User: My target is a VCBS repeat-containing protein from Alphaproteobacteria: MDGKLMPRIILIQMVTIMLATLPTSGFASSPLAAQKLSQAQSTCTTSGGKFDAGQAVQHMDVNGDGQDDLIIDADQFSCSTAPNMFRGTGGSELTIKVGDVVIEELAQRWEIIDLFYHKLLLLGRHGGFCKQPGFVACFEALVFHEGAWQTVGPRD

My starting design is a 75-residue minibinder: QKMLSPEEKKKALIRLLRFIKENNNFDKDEIDELIREIEEKEEKDEEKMMEFLEKMFKKIEKAFGLRDLDFLKEP

Here is the predicted structure of the unmutated complex.
Amino acid sequence: MDGKLMPRIILIQMVTIMLATLPTSGFASSPLAAQKLSQAQSTCTTSGGKFDAGQAVQHMDVNGDGQDDLIIDADQFSCSTAPNMFRGTGGSELTIKVGDVVIEELAQRWEIIDLFYHKLLLLGRHGGFCKQPGFVACFEALVFHEGAWQTVGPRD
Amino acid sequence: QKMLSPEEKKKALIRLLRFIKENNNFDKDEIDELIREIEEKEEKDEEKMMEFLEKMFKKIEKAFGLRDLDFLKEP
Repeated sequence: MDGKLMPRIILIQMVTIMLATLPTSGFASSPLAAQKLSQAQSTCTTSGGKFDAGQAVQHMDVNGDGQDDLIIDADQFSCSTAPNMFRGTGGSELTIKVGDVVIEELAQRWEIIDLFYHKLLLLGRHGGFCKQPGFVACFEALVFHEGAWQTVGPRD
Repeated sequence: QKMLSPEEKKKALIRLLRFIKENNNFDKDEIDELIREIEEKEEKDEEKMMEFLEKMFKKIEKAFGLRDLDFLKEP
């Protein structure tokens, strides 16, 4: 009687193996990262691809308060069936969480630099963000100050 | 909050200028001149080097339309 049923141990082991193969280090530390990775993975697997999060989930102090913040850089994502799935002419989604404040920016490049006692977030953007043709390089500088992201250049 | 060394601030200003050079329509020769001025500055007195770097940052703010960031200099 018992030998004709699929062993429960095999089914449990298969589920455990699949859970163990998930890239969960960023998942364990943040619900937002888990949400972004799950959405990206679903989009890729729906196309029949294999998703890789790469180095998308990063932890660094972006406002100079000594507390690491969350960065999710979709430019690090890859999908085996669509190499540009997460990249367009405007770049990739950059998600940054500082405390309860979350921003989502479309950027071709980004960098955080230390300047005196503060940090600048630098975004390289599609030219349309500067009211120019899309192939013209465009940059923005932002700071997190008094609980919000503020644009500090170039002037509007 | 750790205070950056003069060398760390020098590198940060050069990284800022390089990012602007690659991501905007500004005159690349003007940017290269500012980079060269910072790279070639020889000053052994840390306070004087910091004064120079603060002056260069103000120059960069003015040249590239950055807002007045004086409120960002205070911890």

How does it sit?

Advisor: Its first helix lies across the target's strands, while its N-terminal region and third helix meet the Phe116 loop. Its C-terminal loop runs past Val152 and His118. Every residue numbered above 100 here is the target's, and the rest are the binder's. All structures and outcomes are computed predictions of the interface, not measurements.

User: What does K9G+N25G+F26Q+L66S do?

Advisor: Lys9 in helix 1 touches Phe116. In the loops, Leu66 meets Phe139 and Gly153, while Asn25 and Phe26 only graze the target. The design ranks worse. The binder shifts, Gly9 loses contact, Gln26 meets Phe135, and Ser66 forms a backbone hydrogen bond with Phe139. Lost packing may contribute, but no single mutation can be blamed.

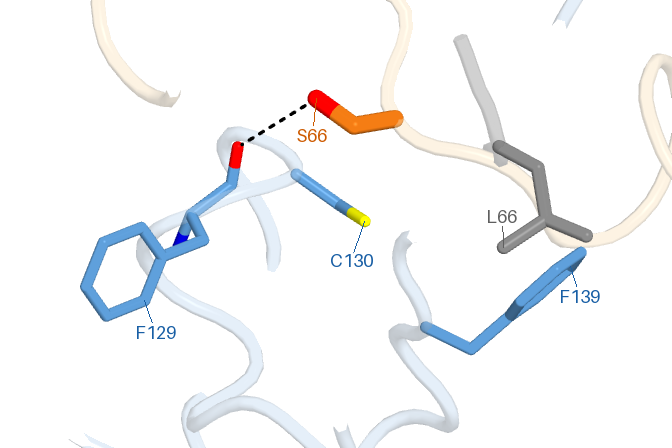
L66S near target Phe129, Cys130 and Phe139 (blue), with the old binder overlaid on the new pose, the old side chain gray and the new orange. Dashes in these pictures mark polar contacts in a single prediction; the description keeps to bonds found in a majority of the models.

User: And L13V+I20A+F64Y+K73Q?

Advisor: In helix 1, Leu13 rests on Leu115 and Ile20 on Phe139. Phe64 and Lys73 are marginal. This also ranks worse than the start. Ala20 still meets Phe139, but Val13 hardly reaches Leu115, and the other two remain marginal. The smaller hydrophobic side chains probably fill the interface less well.

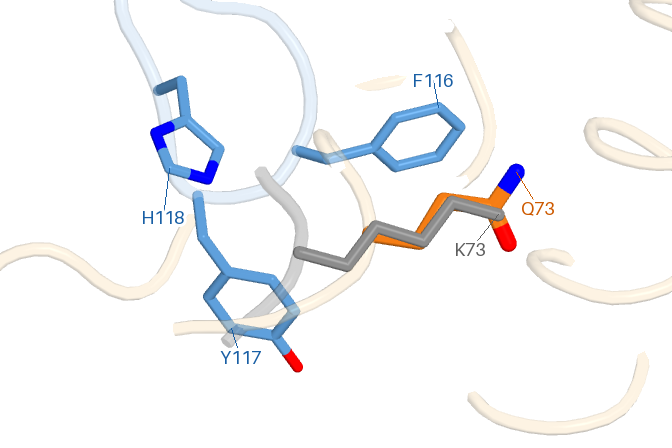
K73Q beside target Phe116, Tyr117 and His118.

User: What about K9L+A12S+F57K+R67E?

Advisor: Lys9 touches Phe116, Ala12 grazes Asp114, and Phe57 in helix 3 covers Leu115 and Phe116. Loop residue Arg67 hydrogen-bonds to Thr151 and Val152. The design ranks better and becomes the template for further mutations. Leu9 lies against Phe116, and Ser12 hydrogen-bonds to Asp114's backbone. Lys57 keeps only Phe116, and Glu67 only Val152. A greasier contact and the new bond may outweigh the losses, though the credit cannot be divided.

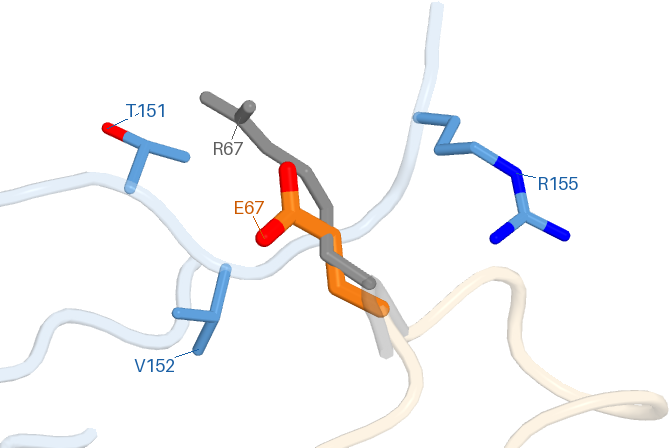
R67E beside target Thr151, Val152 and Arg155.

User: How does N24S fare?

Advisor: Loop residue Asn24 only brushes Ala137, Cys138 and Phe139. Serine ranks better and is carried into the template. It brushes the same residues, so the contacts do not explain the gain.

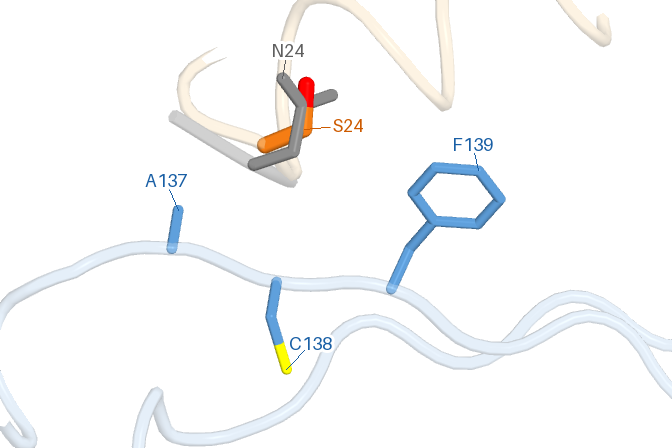
N24S beside target Ala137, Cys138 and Phe139.

User: And L4Y?

Advisor: Leu4, in the N-terminal loop, leans on Asp114. The ranking is about the same, so the template stays. Tyr4 adds a hydrogen bond to Asp114 and touches Phe116, perhaps only repaying the cost of taking its hydroxyl out of water.

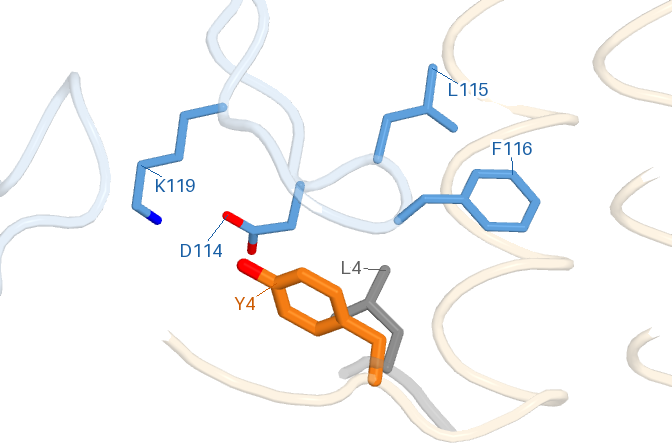
L4Y beside target Asp114, Leu115, Phe116 and Lys119.

User: What happens with K57F?

Advisor: Lys57 touches Phe116. Restoring phenylalanine ranks better, giving a new template. The ring covers both Leu115 and Phe116, and Met3 and Leu4 also reach Phe116, although Leu13 and Leu72 each lose a contact. This hydrophobic patch probably suits a ring better than a charge, suggesting that the earlier combination gained despite F57K.

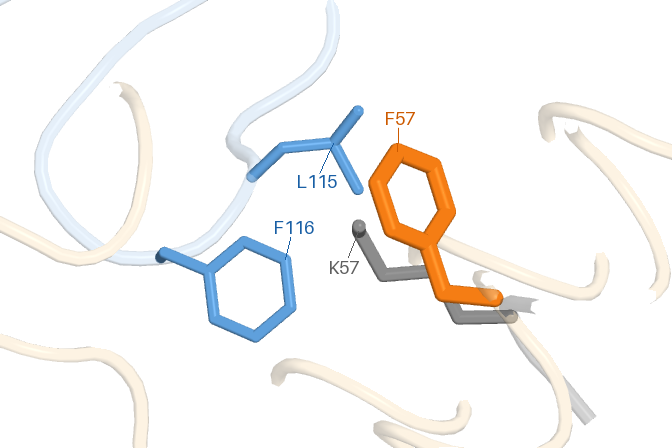
K57F beside target Leu115 and Phe116.

User: And F19E?

Advisor: Phe19, in helix 1, spans Arg109 to Glu111, Leu122 to Gly124, and Phe139. Glutamate ranks worse. It forms a salt bridge with Arg109 but packs against only Glu111 and Leu122. The lost coverage and Glu111's nearby negative charge probably cost more than the bridge returns.

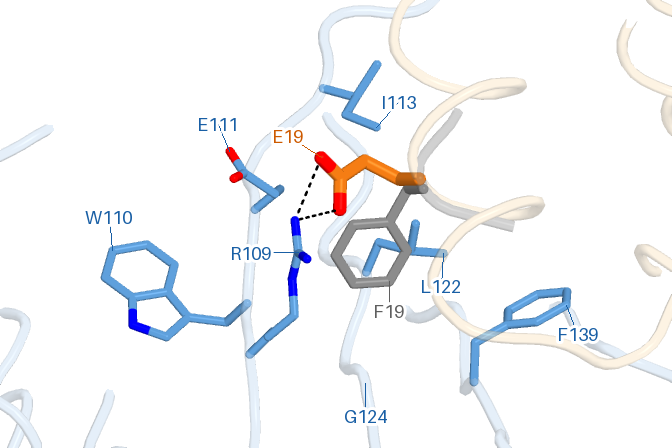
F19E among target Arg109, Glu111, Leu122 and Phe139.

User: What about M3I+R15P+N23I+L66R?

Advisor: Met3 touches Phe116 and Tyr117, Arg15 forms a salt bridge with Glu111, Asn23 pairs backbones with Cys138 and Phe139, and Leu66 meets Phe139 and Gly153. This design ranks far worse. Ile3 loses contact, the salt bridge goes, and Ile23 packs without the backbone bonds. Arg66 bonds to Thr151 but approaches the like-charged Arg155. Proline may also distort helix 1, and any of these could contribute.

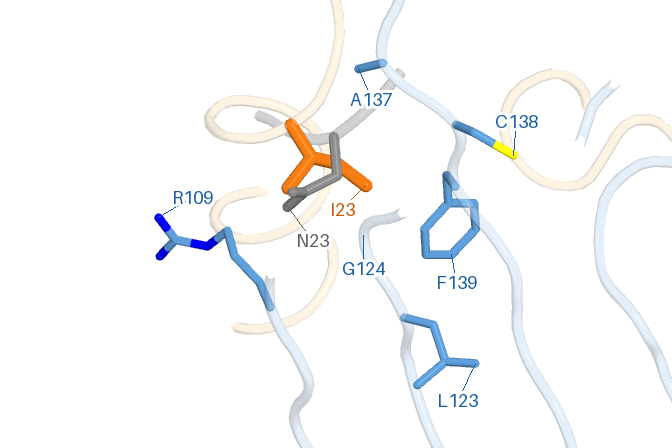
N23I beside target Gly124, Cys138 and Phe139.

User: How about E74Y?

Advisor: Near the C-terminus, Glu74 makes a backbone hydrogen bond to His118. The design ranks about level with the template. Tyr74 keeps the bond, which presumably needs no particular side chain.

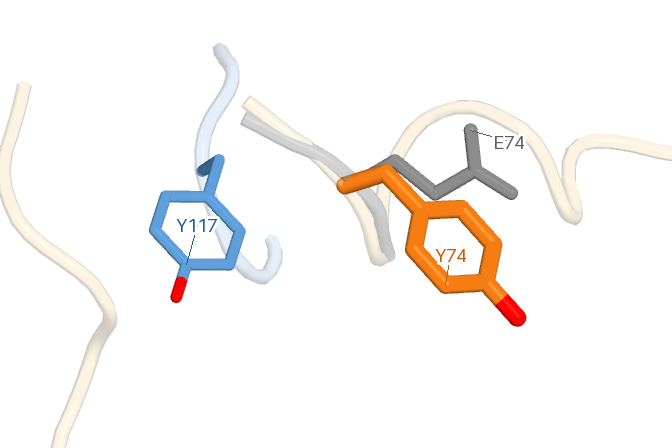
E74Y beside target Tyr117.

User: And G65E?

Advisor: Loop residue Gly65 pairs backbones with Arg155. The ranking hardly moves. Glu65 preserves that bond and adds contact with Pro154, apparently too little to matter.

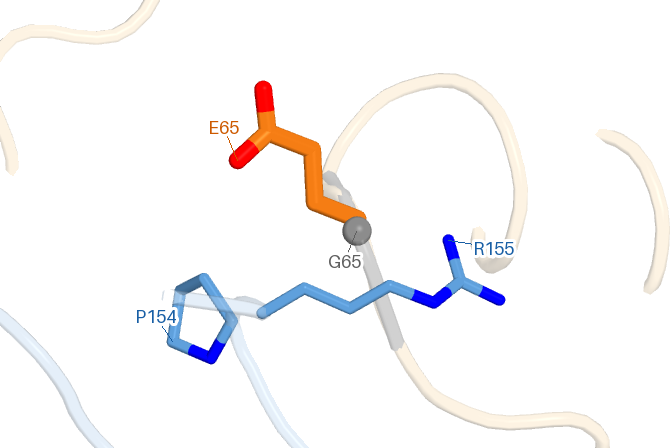
G65E beside target Pro154 and Arg155.

User: What does N23S do?

Advisor: Asn23, just past helix 1, touches Gly124 and bonds to Cys138 and Phe139. Serine ranks about the same. It keeps both backbone bonds and trades the Gly124 contact for a hydrogen bond to Arg109, plausibly an even exchange.

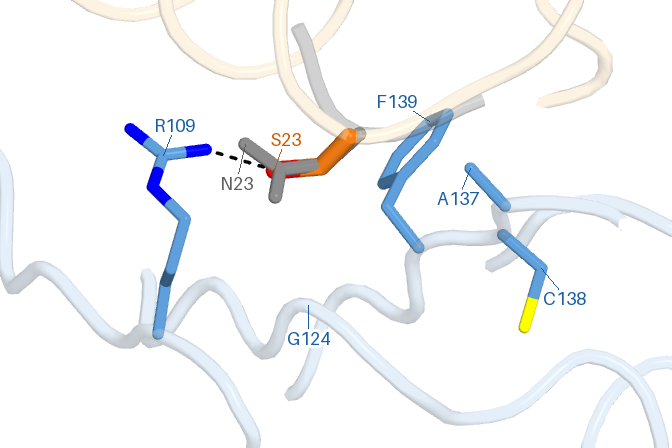
N23S beside target Arg109, Gly124, Cys138 and Phe139.

User: And N25S?

Advisor: Asn25, in the same loop, rests against Val136. The rank is essentially unchanged. Ser25 only skims Val136 and Ala137, suggesting that this contact contributes little.

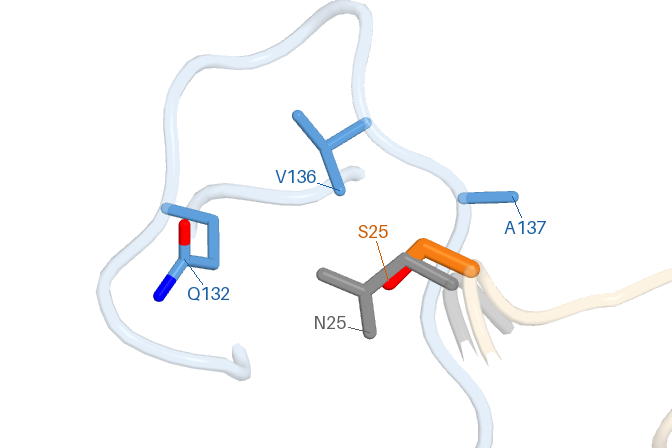
N25S beside target Gln132, Val136 and Ala137.

User: What about E22D?

Advisor: Glu22, ending helix 1, just reaches Arg109. The two designs rank about equally. Asp22 has no stable contact, while Asn23 now touches Arg109. There was probably little to lose.

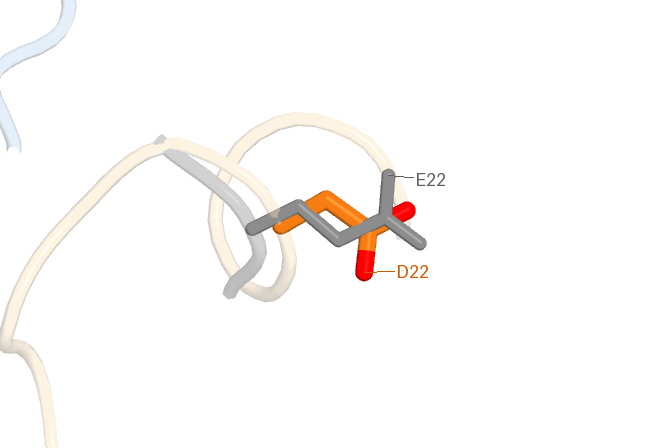
E22D, with no target residue close enough to draw.

User: How does E67V fare?

Advisor: Glu67 lies against Val152 and pairs backbones with it. This is roughly a tie, so the template is still the one made by K57F. Val67 packs against Arg155 instead but keeps the backbone bond, which may matter more than the side chain.

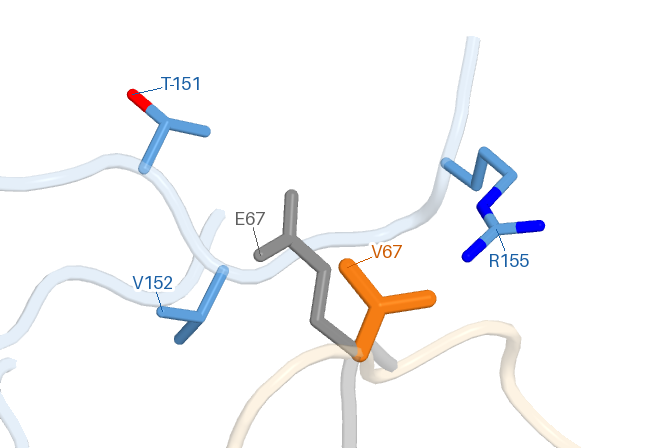
E67V beside target Thr151, Val152 and Arg155.

User: And L9A?

Advisor: Leu9 sits against Phe116. With alanine, the design ranks worse. Ala9 scarcely reaches the ring, and Met3's contact and Leu4's backbone bond with Phe116 disappear. Met50 and Leu53 now touch it, but apparently cannot replace leucine's hydrophobic reach.

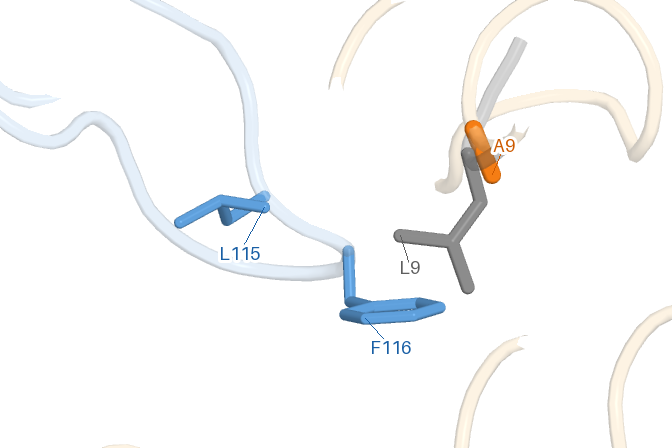
L9A beside target Leu115 and Phe116.

User: What about N23Y+F57R+L72F+K73F?

Advisor: Asn23 bonds to Cys138 and Phe139, and Phe57 covers Leu115 and Phe116. In the tail, Leu72 touches Leu115, Phe116 and His118, and Lys73 touches Phe116. The combination ranks worse. Tyr23 keeps the backbone bonds, Arg57 loses Leu115, Phe72 moves to Val143, His145 and Val152, and Phe73 meets Leu115 and His118. Arg57 resembles the less favored Lys57, making it a plausible but unisolated cause.

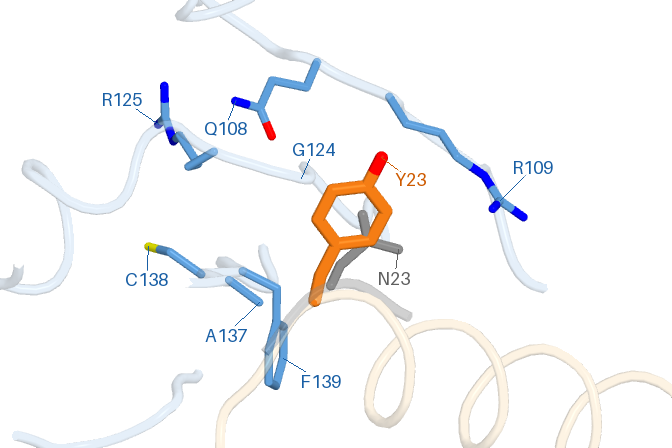
N23Y beside target Arg109, Gly124, Cys138 and Phe139.

User: Which design is best overall?

Advisor: The one carrying K9L+A12S+N24S+R67E relative to the start: QKMLSPEELKKSLIRLLRFIKENSNFDKDEIDELIREIEEKEEKDEEKMMEFLEKMFKKIEKAFGLEDLDFLKEP

It ranks far better than the starting design, and its interface is predicted with confidence.

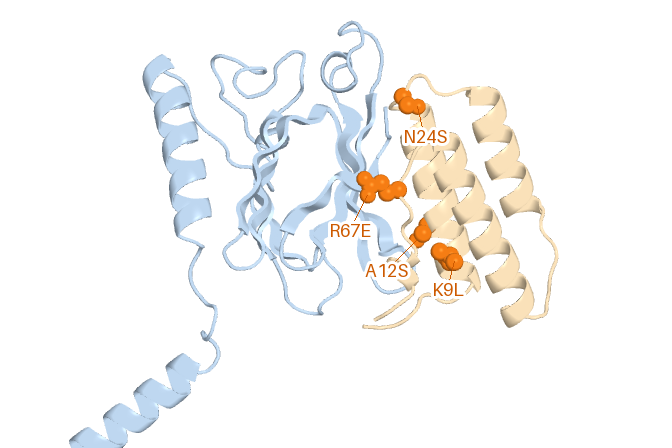
The final complex, with the target pale blue, the binder pale orange and side chains that differ from the start as orange spheres.

User: What does this target want from a binder?

Advisor: The predictions favor hydrophobic cover on two patches. At the target's Leu115 and Phe116, leucine is preferred to alanine at binder position 9, and phenylalanine to lysine at 57. Around Leu122 and Phe139, they favor Phe19's ring, accompanied by Leu16, Ile20 and Leu66.

Polar contacts border these patches: Ser12 with Asp114, Arg15 with Glu111, and backbone bonds from positions 23, 65, 67 and 74, each of which tolerates another side chain. Serine is favored at 24 for no clear reason.

They disfavor shrinking Leu9 or putting charge at 19 or 57. On the weaker evidence of combined mutations, they also disfavor proline in helix 1, trimming Leu13 and Ile20, polar replacements for Leu66, and losing the backbone pairing at 23.